Engineer: The binder covers a mostly helical surface on a response regulator from Pseudomonadota, where exposed hydrophobic side chains lie among acidic ones.

The target sequence, possibly one domain of the protein, is: MSAHGLRVLIVEDEAFIALELECLLEEAGHVPVGVAMRSGEAIALARDLSPDVALVDIHLADGPTGVAVARALSARSGTTVLFTTANAKRVPPDFAGAAGIIAKPYSERVIRAALAYVAGRYHGGAPTGPPDGVVLAPAGRPDDASHPDLPA

The starting design, a 64-residue minibinder, is: PSRIQRLFFELLETPEARRFLRALYGEGIDVDAQIAEIAEQVRRASDATVRRVYDDARRKIAAQ

The two are predicted to dock like this:
């Protein structure tokens, strides 16, 4: 395991997709440490495994609970959440504390780039821009979106 | 269905695949529901993706 090998929890109720993600993560040098298909399982596994990253689908076996999973995991220190979704507009404006969104369908390139970005945040050497296929959470508070007219 | 899709469907009917799915998601899952969902996903995926997942699943099943 390299110095950049992140421990990744997969929160995904479609086993075919979860298996594909495991393949892609391993090829990128990361370690899939667990798979959860329901929100309660995801929260329990995150607690037990202390992953570096959780890849969280919005729609899970117990409903559209992935936003709640992201919020619960993001409230705990040490785990960075990235959503997976075919439609980024389903993610709430505050990203539920997640660092970003990986668009479905994902390629090896997108997974590698997203996790390199997360690894750079841990090491202080962030990539120069958002990778294609990844939407990053806004850096500022919501008042940044409405303001620039403020004088110095 | 394509040849790789047929191989995947055949794999899903084995007792070994059922044990693998229980190990992946826990002993209390509805394995029949999971198999049905995987089959639907296989129908929608490219043959290249199906091949990748099939080869990986076979390797992991053999290791259990």
């Amino acid at each position: 395991m390299s110095a950049h090998g992140l421990r990744v929890l997969i929160v995904e109720d479609e086993a075919f997709i979860a298996l594909e993600l495991e393949c892609l993560l391993e090829e990128a040098g990361h370690v899939p440490v667990g798979v959860a298909m329901r929100s309660g399982e995801a929260i329990a596994l995150a607690r037990d495994l202390s992953p570096d990253v959780a890849l969280v689908d919005i729609h899970l076996a117990d409903g559209p609970t992935g936003v709640a999973v992201a919020r619960a995991l993001s409230a705990r220190s040490g785990t960075t959440v990235l959503f997976t979704t075919a439609n980024a507009k389903r993610v709430p404006p505050d990203f539920a504390g997640a660092a970003g969104i990986i668009a479905k369908p994902y390629s090896e390139r997108v997974i590698r780039a997203a996790l390199a970005y997360v690894a750079g945040r841990y090491h202080g050497g962030a990539p120069t821009g958002p990778p294609d296929g990844v939407v990053l959470a806004p850096a500022g508070r919501p008042d940044d979106a409405s303001h620039p007219d403020l004088p110095a | 269905p394509s040849r790789i899709q047929r191989l995947f469907f055949e794999l899903l009917e084995t007792p070994e695949a059922r044990r693998f799915l229980r190990a992946l998601y826990g002993e209390g899952i509805d394995v029949d529901a999971q198999i049905a969902e995987i089959a639907e996903q296989v129908r929608r995926a490219s043959d290249a993706t199906v091949r990748r997942v099939y080869d990986d699943a076979r390797r992991k099943i053999a290791a259990q």

How do they meet?

Analyst: The structures and the direction of every binding change come from computation, and no measurement confirms them. Binder residues Phe8, Ile38, Gln41, Val42, Ala45, Thr49 and Val53 surround target Phe16. The binder's second helix reaches target Ala15, Leu19, Val35 and Met37, while its fourth runs past target Glu22, Cys23 and Glu26.

Engineer: With that as the working design, what do F20V in helix 2 and T49H in helix 4 do?

Analyst: The mutant ranks far worse. Binder Phe20 originally rests against target Leu19, and Thr49 against target Phe16, but the mutant cannot be placed reliably. Valine may leave a gap and histidine may crowd the ring; their effects cannot be separated.

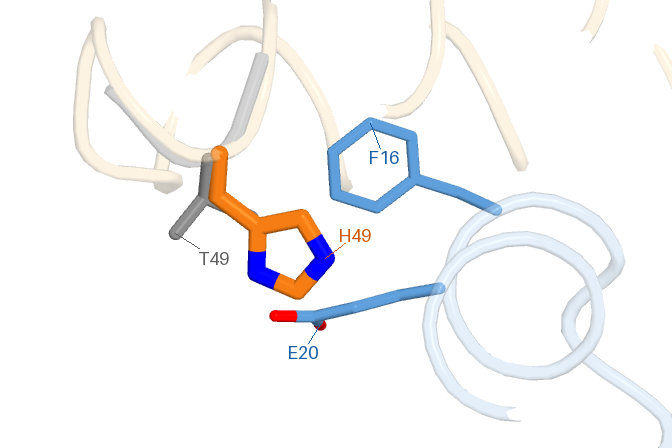
T49H laid onto the earlier pose, with the old side chain gray, the new one orange, and target Phe16 and Glu20 blue. Here and below, any dashes link polar atoms that lie close in one sampled model; the discussion ignores those that don't recur across predictions.

Engineer: What about F8I in helix 1 with D56P in helix 4?

Analyst: That also ranks far worse, with no dependable binding position. In the working design, Phe8 touches target Phe16 and Asp56 touches target Cys23. Proline could disrupt the helix, and isoleucine may be a poor substitute for an aromatic ring.

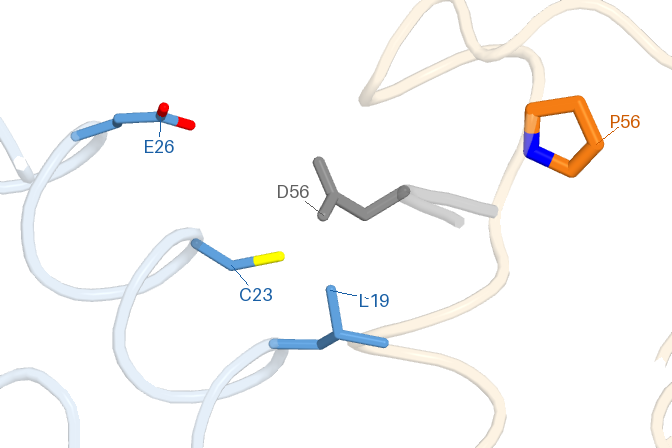
D56P laid onto the earlier pose, near target Leu19, Cys23 and Glu26.

Engineer: And Y25K in helix 2 with Q41N in helix 3?

Analyst: It ranks worse, and the binder shifts. Tyr25 hydrogen-bonds to the backbone of target Ala15 and covers Ala15, Val35 and Met37; lysine keeps Met37 and bonds to the target's Asp13 backbone instead. Binder Asn41 retains the hydrogen bond to target Glu14 but loses the one to Phe16's backbone. Binder Ile38 also leaves Ala15, so several small losses may add up.

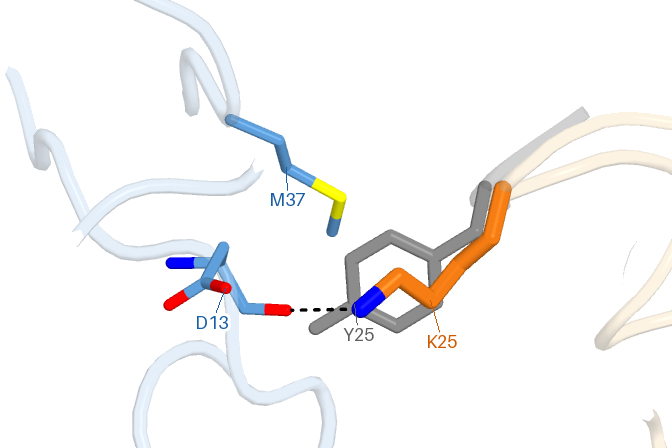
Y25K near target Asp13 and Met37, with the old binder laid onto the new pose.

Engineer: How do I38V and Q41H, both in helix 3, fare?

Analyst: They rank better, and this mutant becomes the working design. Val38 touches target Ala15 and Phe16, as isoleucine does. His41 gives up the bond to Phe16's backbone, keeps the one to target Glu14, and reaches target Ile17. A polar ring plausibly suits this border between acidic and hydrophobic surface, though either mutation could contribute.

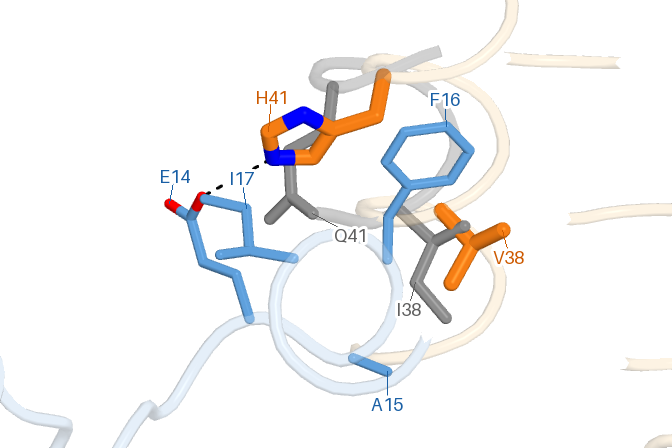
Q41H and I38V beside target Glu14, Ala15, Phe16 and Ile17.

Engineer: What happens with E37R and E40A in the same helix?

Analyst: The result ranks far worse. Binder Glu37 sits near the like charge of target Glu14, whereas Arg37 forms a salt bridge with target Glu20 in a different binding arrangement. Position 40 has no lasting contact either way. The new bridge may come at the expense of the original fit.

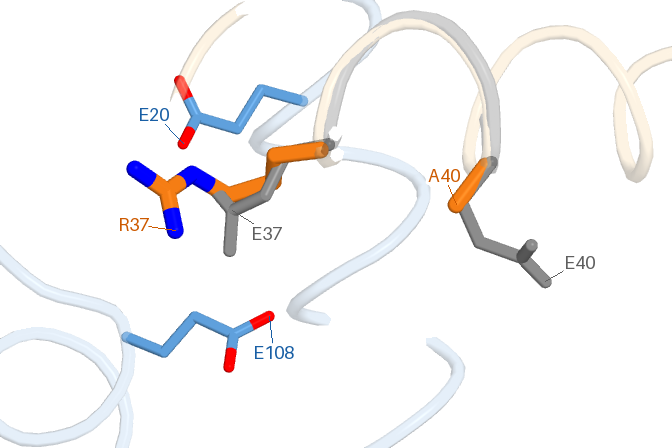
E37R and E40A with target Glu20 and Glu108, the old binder laid onto the new pose.

Engineer: Suppose F8L is paired with R52K in helix 4.

Analyst: This pair ranks far worse, and its placement is uncertain. In the working design, Phe8 meets target Phe16, while Arg52 lies against target Cys23 and Leu24 and bridges to Glu27 and Glu108. Both mutations look conservative, but leucine lacks the flat ring and lysine the broad charged group, and either could matter.

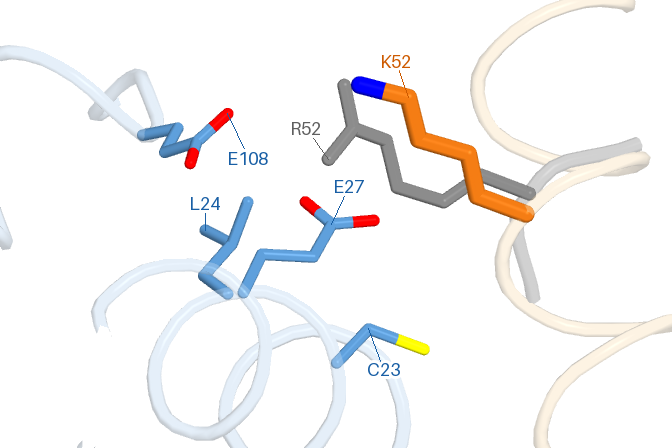
R52K with target Cys23, Leu24, Glu27 and Glu108.

Engineer: What does D56L do on its own?

Analyst: It ranks better and joins the working design. Binder Asp56 touches target Cys23 but holds a negative charge near Glu22 and Glu26. Leucine removes that charge and nestles against target Leu19, Glu22 and Cys23, so less repulsion and more nonpolar contact probably both help. Other contacts adjust too: binder Leu24 gains target Ala15 and Met37, while binder Val38 leaves Ala15.

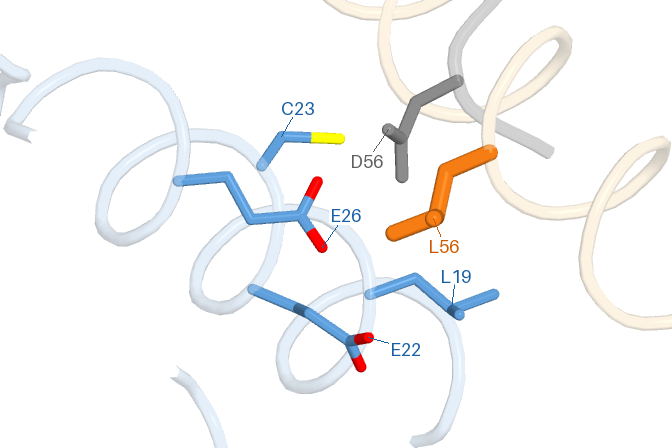
D56L among target Leu19, Glu22, Cys23 and Glu26.

Engineer: How about L7R in helix 1 together with Y25K?

Analyst: The ranking is about the same, so neither is kept. Binder position 7 makes no steady contact before or after. Lys25 loses tyrosine's contacts with target Ala15 but preserves the Met37 contact and hydrogen bonds with target Asp13 and Arg38, which may be enough.

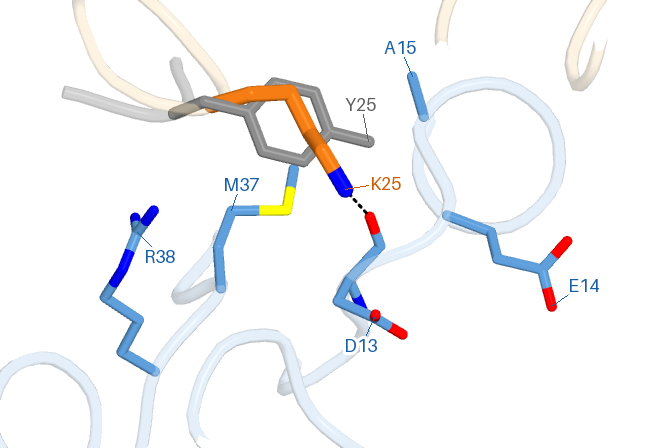
Y25K beside target Asp13, Ala15, Met37 and Arg38.

Engineer: And A45L, in the loop between helices 3 and 4?

Analyst: That single mutation ranks far worse. Alanine and leucine both touch target Phe16, so the contacts alone don't explain it. One inference is that there is little room for a larger side chain beside the ring.

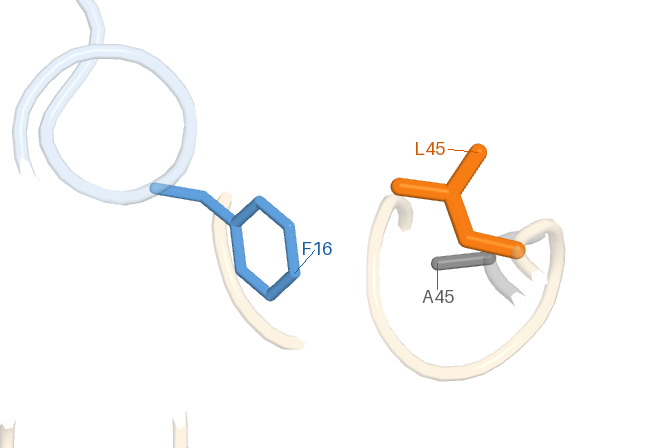
A45L next to target Phe16.

Engineer: Where does Y25Q land?

Analyst: About level with the working design, which keeps Tyr25. Glutamine loses the hydrogen bonds to the backbone of target Asp13 and Ala15, yet still touches Met37. The bond to target Arg38 also survives, since it uses the binder's backbone. The aromatic ring appears dispensable here.

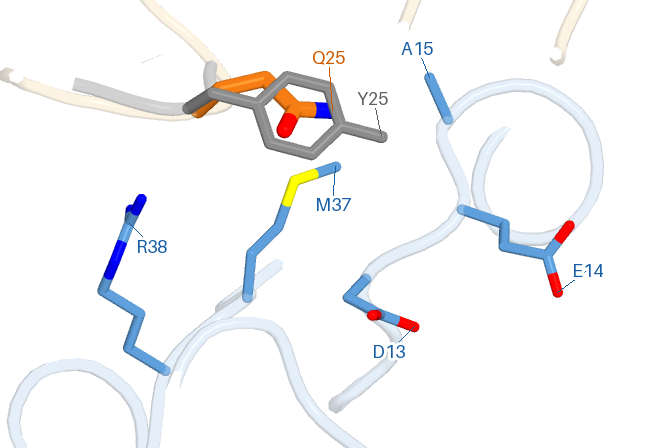
Y25Q near target Asp13, Ala15, Met37 and Arg38.

Engineer: What follows from R52E and K60L, both in helix 4?

Analyst: The mutant ranks worse. Binder Arg52 forms salt bridges with target Glu27 and Glu108, whereas Glu52 faces Glu27 with a like charge. Binder Lys60 lies along target Leu19 and pairs with Glu22; leucine only grazes them. Losing positive charge opposite this acidic surface is the likely cost, though each mutation's share is unknown.

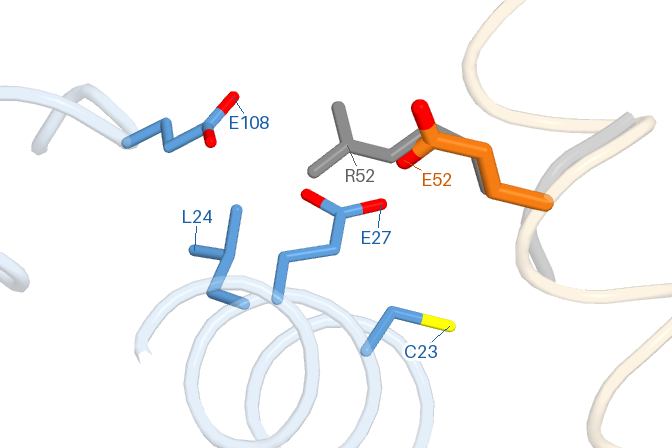
R52E with target Cys23, Leu24, Glu27 and Glu108.

Engineer: Take L24I in helix 2 with H41Y.

Analyst: Together they rank worse. Binder Leu24 touches target Ala15, Val35 and Met37, but isoleucine reaches only Met37. Tyr41 keeps histidine's hydrogen bond to target Glu14 and its contacts with Phe16 and Ile17. Isoleucine's branching near the backbone or tyrosine's bulk could be responsible.

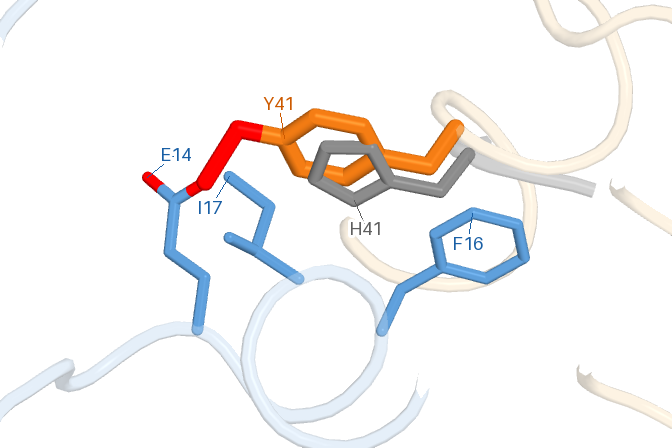
H41Y beside target Glu14, Phe16 and Ile17.

Engineer: What about L24Q alone?

Analyst: It ranks about the same and isn't carried forward. Glutamine gives up leucine's hydrophobic contacts and merely brushes target Glu22 and Val35. Meanwhile, binder Gln34 takes over from Tyr25 in bonding to the backbone of target Asp13 and Ala15, and Tyr25 picks up Val35. That rearrangement may compensate.

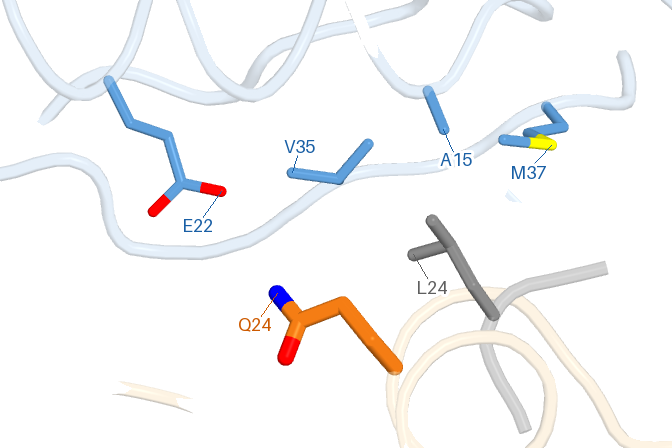
L24Q with target Ala15, Glu22, Val35 and Met37.

Engineer: How does R52E do alongside K60T?

Analyst: It ranks worse than the working design. Glu52 again replaces the bridges to target Glu27 and Glu108 with a like charge near Glu27. The short Thr60 loses target Leu19 and Glu22, and binder Leu24 slips off target Ala15. This supports the charge explanation, still without separating the two positions.

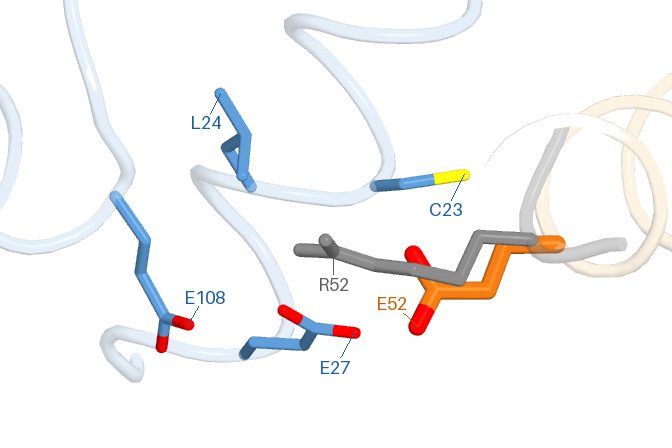
R52E near target Cys23, Leu24, Glu27 and Glu108.

Engineer: And H41N?

Analyst: The ranking is essentially unchanged, and His41 stays. Asparagine loses target Ile17 but keeps the Glu14 hydrogen bond and the Phe16 contact. Reaching Ile17 therefore seems optional, which cautions against crediting that contact for the earlier gain from I38V and Q41H.

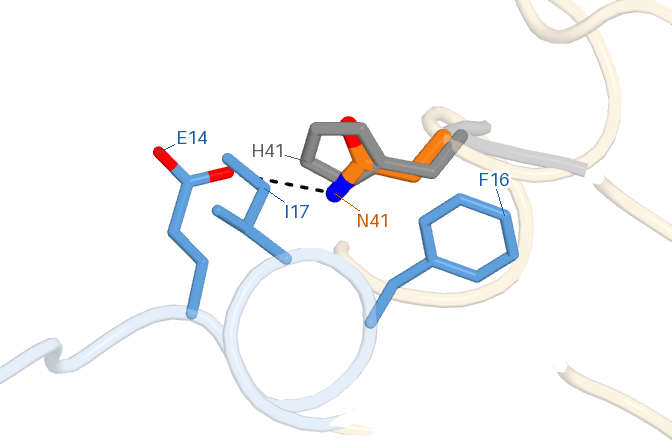
H41N beside target Glu14, Phe16 and Ile17.

Engineer: What does L24S give?

Analyst: A similar ranking, so binder Leu24 remains. Serine leaves target Ala15 and Met37 and hardly reaches Val35, while binder Gln34 again takes over Tyr25's bonds to the target backbone. With two polar replacements tolerated, lost contact at position 24 seems an insufficient explanation for the L24I and H41Y result.

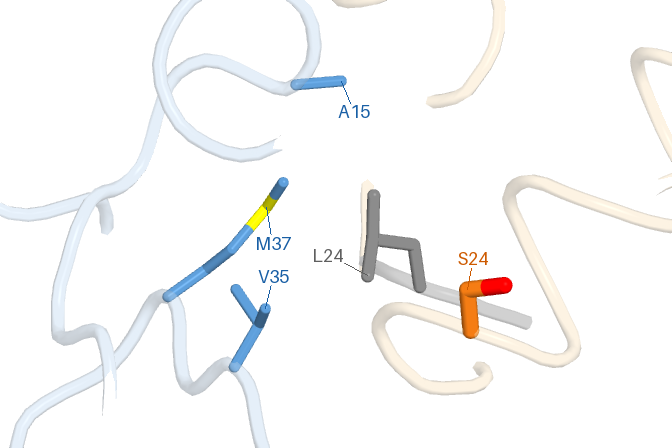
L24S with target Ala15, Val35 and Met37.

Engineer: What if Y25K comes with E37K?

Analyst: That combination ranks worse. Lys25 keeps target Asp13 and Met37 but loses Ala15 and the bond to Arg38. Binder Glu37 rests against target Glu14 despite their like charges, while Lys37 finds no stable partner. Since Y25K is tolerated alongside L7R, suspicion falls on E37K or on the pairing.

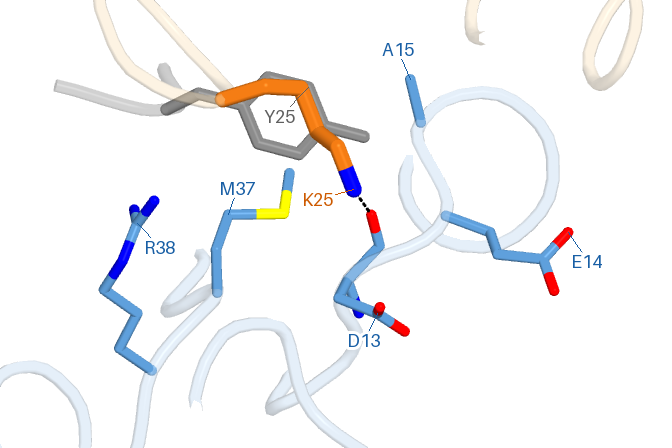
Y25K with target Asp13, Glu14, Ala15, Met37 and Arg38.

Engineer: How does V42Y in helix 3 compare?

Analyst: It ranks far worse. Binder Val42 sits directly against target Phe16, and with tyrosine no trustworthy arrangement emerges. The larger side chain probably takes up space that the target's ring needs.

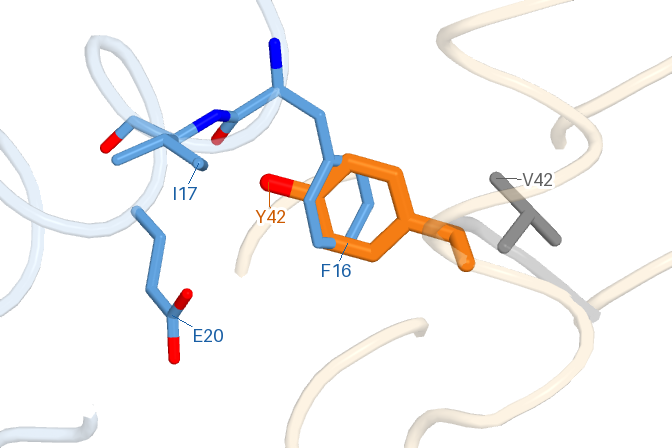
V42Y laid onto the earlier pose, near target Phe16, Ile17 and Glu20.

Engineer: And A45L combined with L56F?

Analyst: This mutant ranks worse. Leu45 still touches target Phe16, and Phe56 adds target Glu26 to leucine's contacts with Leu19, Glu22 and Cys23. Binder Tyr25 changes backbone partners, and binder Leu24 loses target Met37. Because A45L alone ranks far worse, phenylalanine may offset some of the harm, but its effect by itself is unknown.

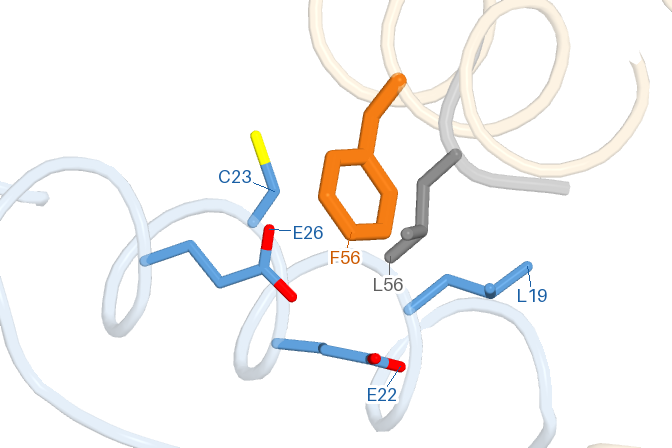
L56F among target Leu19, Glu22, Cys23 and Glu26.

Engineer: Which design is best overall?

Analyst: The working design carrying I38V, Q41H and D56L. It ranks far better than the start, and its interface is predicted with confidence.

Its sequence is: PSRIQRLFFELLETPEARRFLRALYGEGIDVDAQIAEVAEHVRRASDATVRRVYDLARRKIAAQ

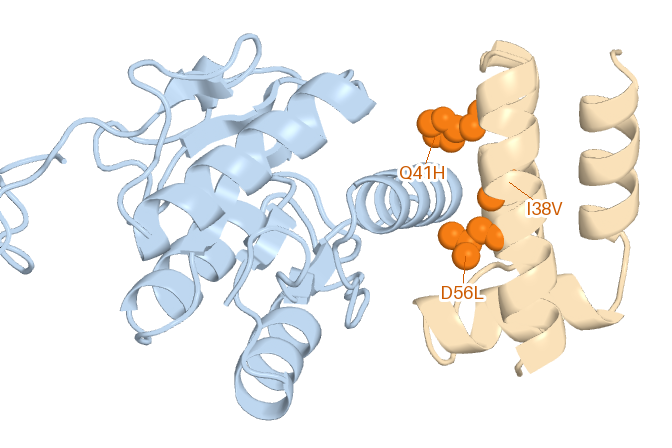
The whole final complex, with the target pale blue, the binder pale orange, and side chains that differ from the start as orange spheres.

Engineer: So what does this target want from a binder?

Analyst: The predictions favor a close-fitting pocket for target Phe16, lined by binder Phe8, Val38, Val42, Ala45, Thr49 and Val53. At its edge, position 41 suits a modestly sized polar side chain, histidine or asparagine, that hydrogen-bonds to target Glu14. Binder Phe20 and Leu56 supply hydrophobic cover for target Leu19, with Leu56 also covering Cys23. Positive side chains match the acidic rim: binder Arg52 pairs with target Glu27 and Glu108, Arg59 with Glu26, and Lys60 with Glu22. Binder positions 24 and 25 are more forgiving and accept some polar replacements.

The predictions argue most directly against bulk at binder positions 42 and 45, and against aspartate at 56. Evidence from paired mutations also discourages replacing Phe8 or Phe20, putting proline in helix 4, removing the positive charges at 52 and 60, or making position 37 positive simply because a target glutamate is nearby.